Side-chain swaps in an antibody Fv modelled against an Fe-S oxidoreductase

The target was an Fe-S oxidoreductase from Microbacteriaceae, or possibly one domain of it.

Target sequence: MRLGTRWAFGSVPPVSVPAEMRERIAAAETAFTGDGANRHWTLTWLEGRPIAELDDGTVVRDTIVDAHDADEDW

Starting Fv, numbered sequentially along each chain (H: marks heavy and L: light residues; target residues have no prefix): VH: EVQLVQSGAEVKKPGSSVKVSCKASGGFSSFDNISWVRQAPGQGLEWMGAIFLIYGEANYAQKFQGRVTITADESTSTAYMELSSLRSEDTAVYYCARNNLTKGEADYWGQGTLVTVSS VL: NFMLTQPHSVSESPGKTVTISCTRSSGSIGSDEVQWYQQRPGSAPTTVIYEDSNRASGVPDRFSGSIDSSSNSASLTISGLKTEDEADYYCQSSDVEKYVAIFGGGTKLTVL

Modelled complex:
């Protein structure tokens, strides 16, 4: 079954893409050195957390934990 | 080439379990998901759950939560669906279906496995 | 989760055009991709349309899929009906955030 969302490199991400990921997706596209013309992003959700992957293997996740919150109590 | 071959038909008693296999002849990709869909006689298609292979995580339809387990063995390119505490209303054809979300492609379906639950 | 509602049955004559509807109960039909499956009697389902409007490999161009935001529905349209098109047709979409696939109830197409 198609259990995710797919959109073209360089296109506006679907409304389901979290706002905090949109800037990281744009940054990843800006940093991309290859030909993006036939590449696609895929958004999936694992345990309620969004994961975006470009078909070259580039992965963008939500802002999971900043280093301040993550390391000060453990 | 992508072919899904499922295990053969089974006859089961109420209260037992069944485990159906689904083998991909061309192997699995890490971005494949394998869904299990059943169809009771004269009824529609009913999604049971899926496994997303890259994460090794399965999710189940609420109706089957607690009775169904979906797993995959990457070394044999085989997915499994196990349904426990069988009842007569679990008599159905069970299908596996495969999709790779990183590709613009249709689902690929197995041939189906008839499971008959009778006393 | 949302529901997908299809007519239980439709019928039409050979050479004519039929449209099978698939109405989404909550949220927008455009939020999640719609697939269409064909199931002939005694056979496994096969995909005819994926990603709203893309024909699967080997599917004739007389099959088409579309989305209508105003009725919150998807449609499968089959023109030039043939007797071999007689089958059950299922729409399918997903609640992708919950990792759940959802089927319509199915539509029996009879070609008279």
């Amino acid at each position: 079954m198609r259990l995710g969302t797919r959109w073209a490199f360089g296109s506006v991400p679907p409304v389901s893409v979290p706002a905090e990921m949109r800037e990281r997706i744009a940054a990843a596209e800006t940093a991309f050195t290859g030909d993006g013309a036939n590449r696609h992003w895929t958004l999936t959700w694992l345990e309620g957390r969004p994961i975006a992957e470009l078909d070259d293997g580039t992965v963008v996740r939500d802002t999971i934990v900043d280093a301040h919150d993550a390391d000060e109590d453990w | 080439e992508v072919q899904l071959v499922q295990s053969g038909a089974e006859v089961k008693k109420p209260g037992s379990s069944v485990k159906v296999s689904c083998k991909a002849s061309g192997g699995f990709s890490s971005f494949d998901n394998i869904s299990w869909v059943r169809q009771a006689p004269g009824q529609g298609l009913e999604w049971m759950g899926a496994i997303f292979l890259i994460y090794g995580e399965a999710n189940y339809a609420q109706k089957f939560q607690g009775r169904v387990t979906i797993t995959a063995d990457e070394s044999t390119s085989t997915a499994y669906m196990e349904l426990s505490s069988l009842r007569s209303e679990d008599t159905a054809v069970y299908y596996c279906a495969r999709n790779n979300l990183t590709k613009g492609e249709a689902d690929y379906w197995g041939q189906g496995t008839l499971v008959t639950v009778s006393s | 989760n949302f529901m997908l509602t299809q007519p239980h049955s439709v019928s039409e004559s050979p050479g004519k055009t039929v449209t099978i509807s698939c109405t989404r109960s909550s949220g927008s039909i455009g939020s999640d991709e719609v697939q269409w499956y064909q199931q002939r009697p005694g056979s496994a389902p096969t995909t005819v349309i994926y990603e709203d409007s893309n024909r699967a490999s080997g599917v004739p161009d007389r099959f088409s899929g579309s989305i209508d935001s105003s009725s919150n529905s998807a449609s499968l349209t089959i023109s030039g009906l043939k007797t071999e098109d007689e089958a059950d047709y299922y729409c399918q979409s997903s609640d992708v955030e919950k990792y759940v696939a959802i089927f319509g109830g199915g539509t029996k197409l009879t070609v008279l």

All structures and effects on binding were computed predictions, presumably reasonable but not measured.

Candidate 1 changed H:phenylalanine 31 to alanine in CDR-H1 and H:aspartate 107 to methionine in CDR-H3. The ring had rested against Glu53, and the aspartate had hydrogen-bonded to the Met1 backbone. The predicted hold on the target was looser than at the start. No reliable pose emerged, leaving the cause uncertain.

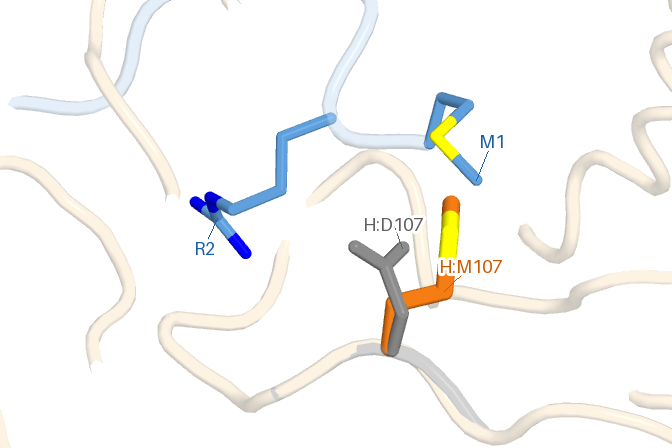
H:Asp107 to methionine is overlaid on the earlier pose near Met1 and Arg2, with the old side chain gray, the new orange and target residues blue. In every panel, a dashed line is a polar contact in that particular model; the discussion ignores those that don't recur across predictions.

Candidate 2 changed H:leucine 101 to histidine in CDR-H3. The leucine had lain against Arg2, Leu3 and Gly4, its backbone bonded to Thr42. In a word, the prediction was worse. The complex could not be placed confidently, but a polar ring may have suited this spot less than an aliphatic chain.

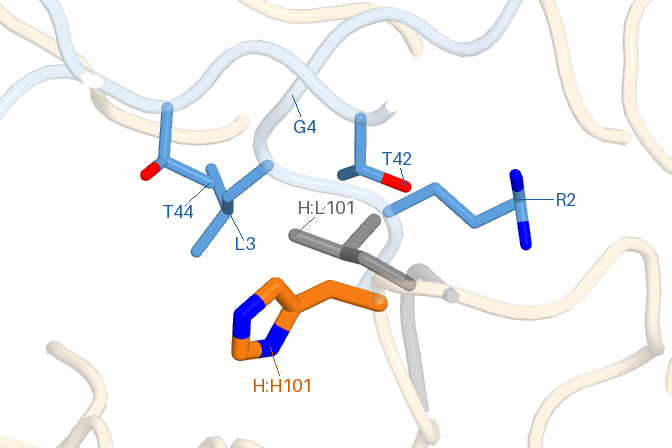
H:Leu101 to histidine is overlaid on the earlier pose near Arg2, Leu3, Gly4 and Thr42.

Candidate 3 changed H:phenylalanine 31 to serine, removing the ring beside Glu53. Modelled complex formation seemed essentially unaffected. Serine only grazed Glu53, and backbone bonds from H:Leu101 to Thr42 and H:Lys103 to Arg2 disappeared. The ring thus looked dispensable, casting suspicion on the H:Asp107 swap in candidate 1.

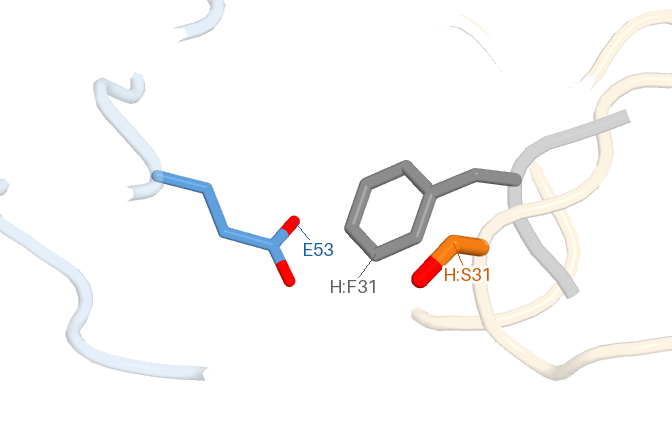
H:Phe31 to serine is shown beside Glu53.

Candidate 4 changed H:threonine 102 to methionine, at a CDR-H3 site that had only brushed Arg6 and Thr42. In the model, this rendered the binder stickier, and it became the working design. Methionine lay against Thr42 and Asp55 while its backbone bonded to Arg6. Its longer chain probably covered surface that threonine could scarcely reach.

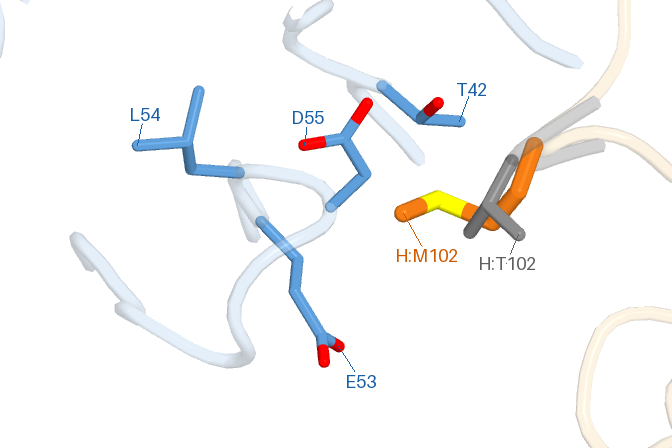
H:Thr102 to methionine is shown with Thr42, Glu53, Leu54 and Asp55.

Candidate 5 changed H:leucine 101 to glutamate and, in CDR-L3, L:serine 94 to phenylalanine. The leucine had contacted Thr42, and the serine had bonded to the Arg2 backbone. Binding dropped sharply, according to the model. No dependable pose resulted; burying a charge or crowding Arg2 could each have contributed.

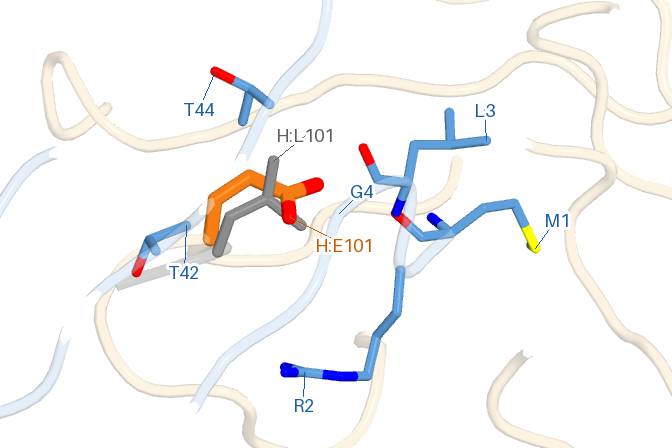
H:Leu101 to glutamate is overlaid on the earlier pose near Arg2, Leu3 and Thr42.

Candidate 6 changed H:lysine 103 to leucine and H:glutamate 105 to aspartate in CDR-H3. The lysine backbone had bonded to Arg2, which the glutamate only skimmed. This variant was predicted to bind about as well as the working design and was not kept. Leucine grazed Arg6 and aspartate grazed Arg2, while the H:Asn99 bond to Arg2 and the H:Glu57 contact with Leu46 lapsed. Neither original side chain appeared essential.

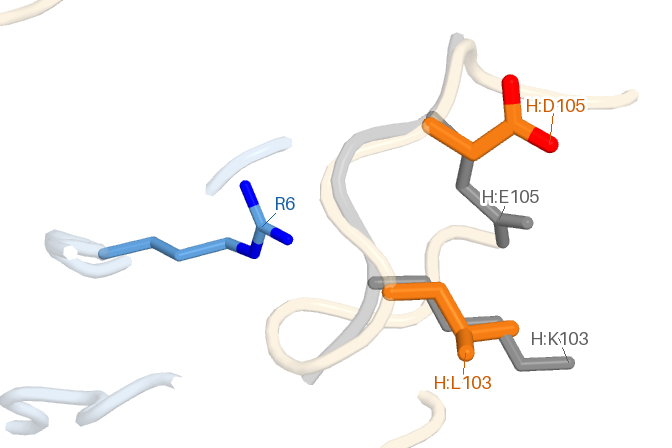
H:Lys103 to leucine and H:Glu105 to aspartate are shown with Arg6.

Candidate 7 changed H:alanine 97 to lysine at the base of CDR-H3, just within reach of Met1. The predicted hold became far looser. There was no trustworthy pose, but a long, charged chain probably fitted poorly where Met1 nestled between the two variable domains.

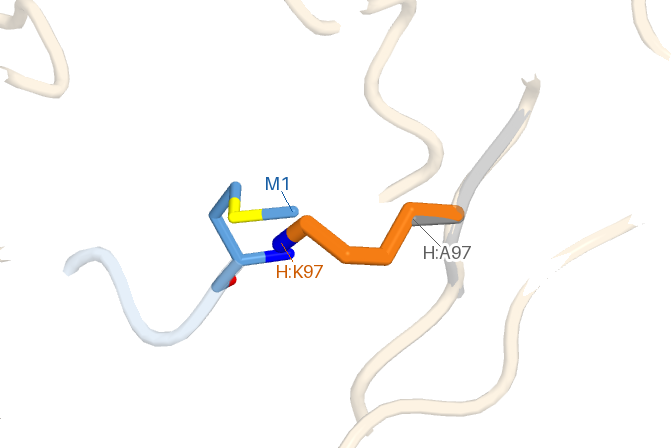
H:Ala97 to lysine is overlaid on the earlier pose beside Met1.

Candidate 8 changed L:serine 94 to arginine, replacing a partner of the Arg2 backbone. The computed verdict was much worse. Arginine bonded to the Arg2 and Gly4 backbones and touched Leu3, and L:Glu51 gained a salt bridge to Arg6. However, L:Val96 lost Leu3 and Gly4, and H:Met102 lost its Arg6 bond. The added bulk may have displaced neighbors, although the contacts hardly explained so large a loss.

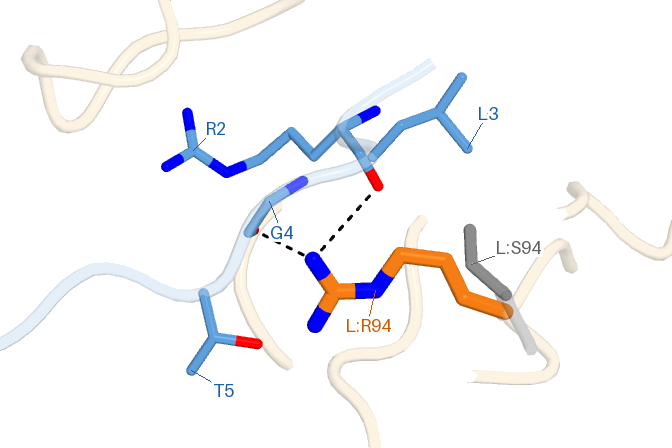
L:Ser94 to arginine is shown with Arg2, Leu3, Gly4 and Thr5.

Candidate 9 changed H:alanine 50 to tyrosine and H:isoleucine 54 to leucine in CDR-H2, where they had lightly touched Leu3 and Glu53, respectively. The pair seemed to disfavor complex formation in the model. Tyrosine pressed against Leu3 and leucine found no lasting partner, while Arg2 lost interactions with H:Asn99, L:Gln35 and L:Glu51. Disturbance around Arg2 perhaps outweighed the new packing.

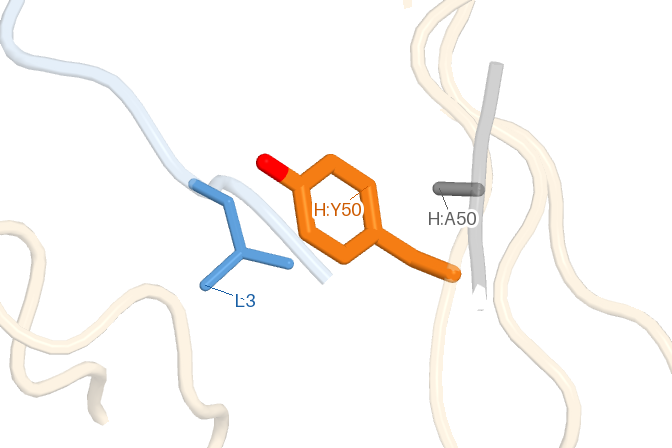
H:Ala50 to tyrosine is shown beside Leu3.

Candidate 10 changed L:glutamate 97 to aspartate, shortening a CDR-L3 side chain that had leaned on Trp45. Predicted binding fell steeply, and the pose was uncertain. Since the charge was conserved, reach toward the indole ring probably mattered.

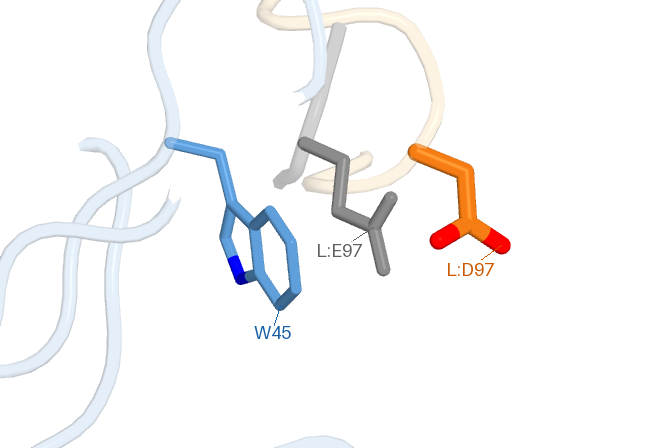
L:Glu97 to aspartate is shown beside Trp45.

Candidate 11 changed L:valine 96 to threonine and L:glutamate 97 to valine. Both had contacted Trp45, and L:Val96 had also met Leu3 and Gly4. The variant was computed to be a far weaker binder, with no reliable pose. This again suggested a need for length at L:97, although the pairing obscured each swap's share.

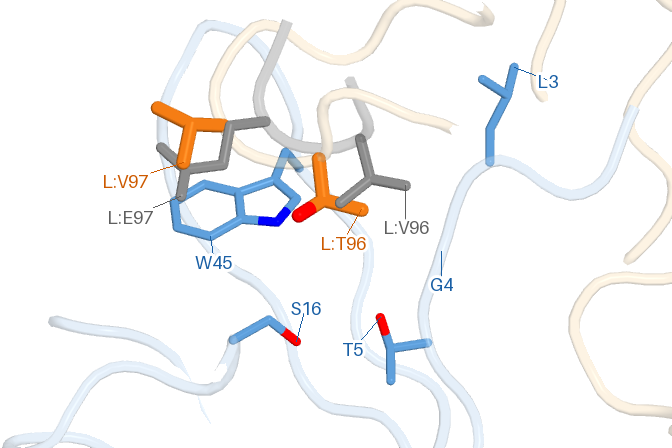
L:Val96 to threonine and L:Glu97 to valine are shown with Leu3, Gly4 and Trp45.

Candidate 12 changed H:methionine 102 to tryptophan, replacing the side chain on Thr42 and Asp55. The predicted hold stayed about as it was, and methionine was retained. Tryptophan kept the backbone bond to Arg6 and settled against Glu53, while H:Asn99 lost its Arg2 bond. The site apparently accepted large hydrophobic residues of different shapes.

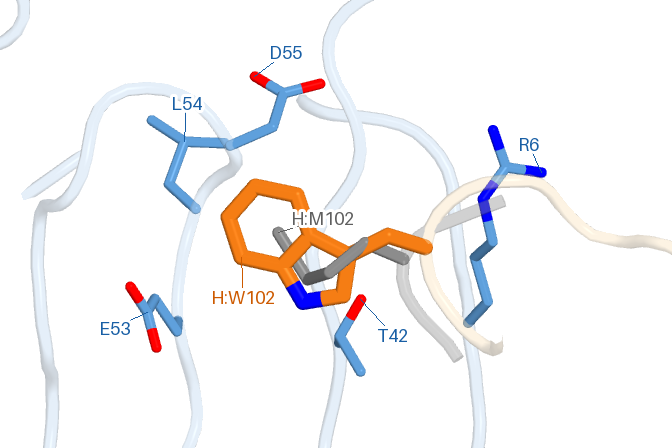
H:Met102 to tryptophan is shown with Arg6, Thr42, Glu53 and Asp55.

Candidate 13 changed H:glutamate 105 to tyrosine, at the fringe of Arg2. In short, the prediction was far worse. No clear pose was available, but the earlier tolerance of aspartate suggested that negative charge or modest size mattered near this arginine.

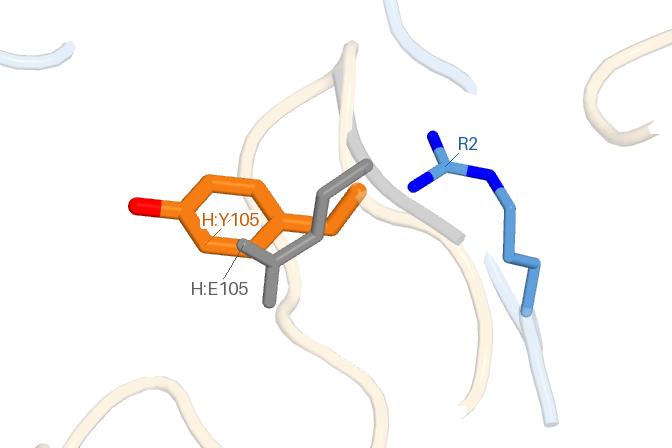
H:Glu105 to tyrosine is overlaid on the earlier pose beside Arg2.

Candidate 14 changed H:glycine 104 to isoleucine in CDR-H3 and L:valine 100 to leucine in CDR-L3. The glycine had skimmed Arg2 and Arg6, and the valine Leu3. Predicted complex formation seemed little affected, and neither swap was kept. Isoleucine lay against Arg6 and leucine remained marginal. Gains may have been offset by contacts lost at Met1 and Arg2.

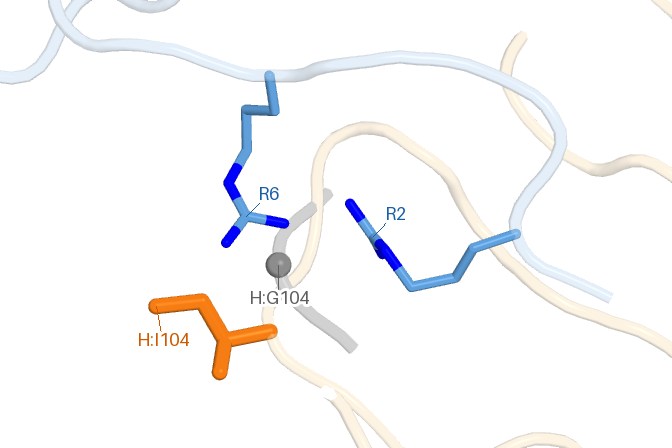
H:Gly104 to isoleucine is shown with Arg2 and Arg6.

Candidate 15 changed H:phenylalanine 31 to histidine and, in CDR-L3, L:tyrosine 99 to glutamine. The rings had rested on Glu53 and Leu3, respectively. Together the swaps made the modelled binder stickier, and both entered the working design. Histidine stayed against Glu53 and hydrogen-bonded to it, glutamine met Trp45, and H:Phe52 picked up Leu3. Giving the carboxylate a donor plausibly helped, but neither swap was tested alone.

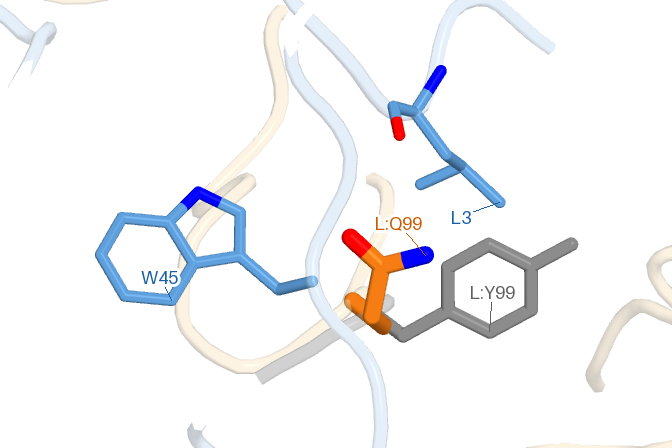
L:Tyr99 to glutamine is shown with Leu3 and Trp45.

Candidate 16 changed L:valine 96 to threonine, at the site touching Leu3, Gly4 and Trp45. Binding held roughly steady in the model, and valine stayed. Threonine kept only Gly4, while L:Glu51 gained a salt bridge to Arg6 and H:Glu105 lost a backbone bond to Arg2. A similar branched shape apparently sufficed, further implicating the L:Glu97 swap in candidate 11.

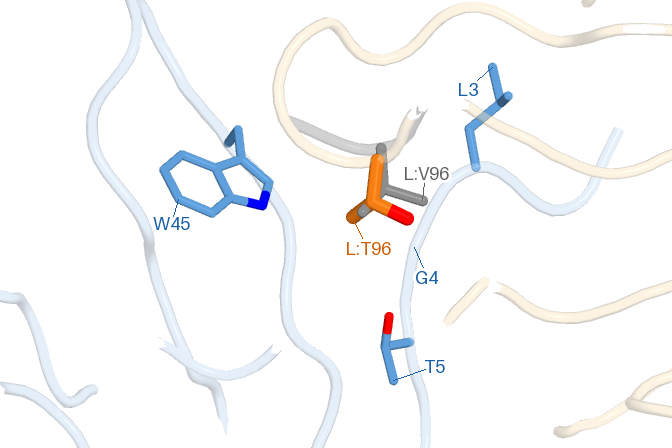
L:Val96 to threonine is shown with Leu3, Gly4, Thr5 and Trp45.

Candidate 17 changed H:asparagine 33 to serine in CDR-H1 and L:serine 94 to threonine. The originals had bonded to the Met1 and Arg2 backbones, respectively. The variant was a weaker predicted binder than the working design. Both bonds survived and threonine reached Leu3, but packing was lost at Arg2, Thr5 and Glu53. Extra bulk at L:94 or reduced bulk at H:33 could have been responsible.

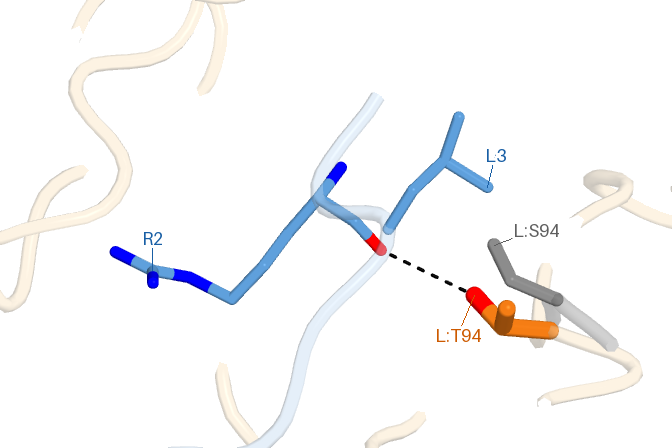
L:Ser94 to threonine is shown with Arg2 and Leu3.

Candidate 18 changed H:asparagine 33 to isoleucine, replacing the amide bonded to the Met1 backbone. The predicted hold became tighter, and the swap was kept. Isoleucine nestled against Arg2 and Leu3, H:Val37 reached Met1, and the H:Asn100 and H:Leu101 backbones bonded to Arg2. These gains apparently outweighed lost hydrogen bonding to Met1 and lost H:Leu101 contact with Gly4 and Thr5.

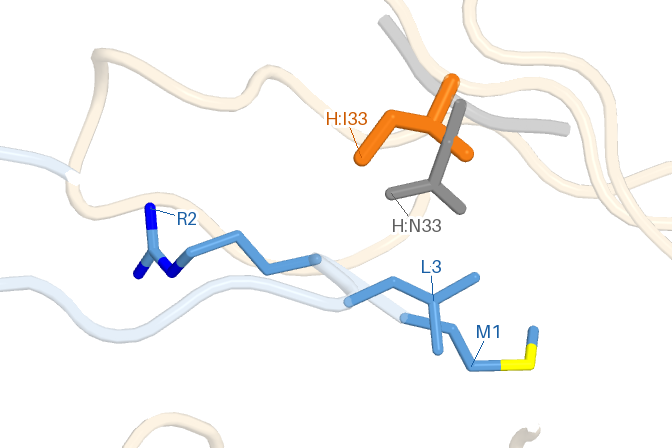
H:Asn33 to isoleucine is shown with Met1, Arg2 and Leu3.

Candidate 18 was the best design overall. It carried H:His31, H:Ile33, H:Met102 and L:Gln99, had a confidently modelled interface, and was predicted to bind far better than the start.

Final sequence: VH: EVQLVQSGAEVKKPGSSVKVSCKASGGFSSHDIISWVRQAPGQGLEWMGAIFLIYGEANYAQKFQGRVTITADESTSTAYMELSSLRSEDTAVYYCARNNLMKGEADYWGQGTLVTVSS VL: NFMLTQPHSVSESPGKTVTISCTRSSGSIGSDEVQWYQQRPGSAPTTVIYEDSNRASGVPDRFSGSIDSSSNSASLTISGLKTEDEADYYCQSSDVEKQVAIFGGGTKLTVL

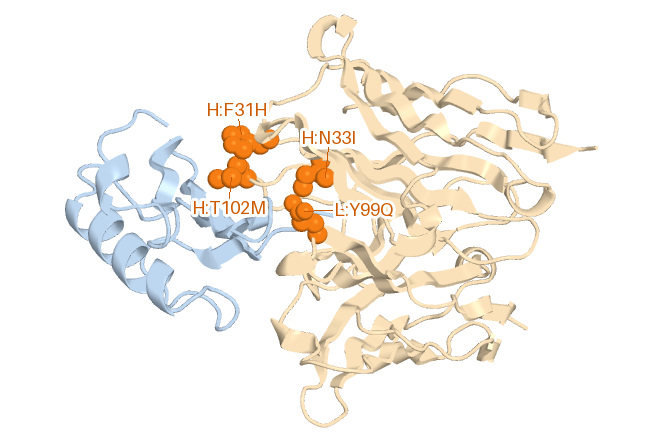
The whole final complex is shown with the target pale blue, the binder pale orange and side chains that differ from the start as orange spheres.

The predictions favored a binder that enclosed the target's N-terminus. Met1 sat among residues including H:Val37, H:Trp109 and L:Phe103, with H:Asp107 bonded to its backbone. Arg2 paired with the acidic L:Glu33 and L:Glu51 and with the CDR-H3 backbone, while Leu3 met the hydrophobic H:Ile33, H:Phe52 and L:Val96. Farther out, H:Tyr55 covered Thr44, Leu46 and Ile51. The model preferred leucine at H:101, a large hydrophobic residue at H:102, an acid at H:105 and glutamate at L:97 beside Trp45, along with the combination of H:His31 and L:Gln99 as hydrogen-bonding partners for Glu53 and the Trp45 backbone.

The predictions argued against lysine at H:97, histidine at H:101, tyrosine at H:105 and shorter side chains at L:97. Every variant that enlarged L:Ser94 also fared worse, even when the new residue made additional contacts.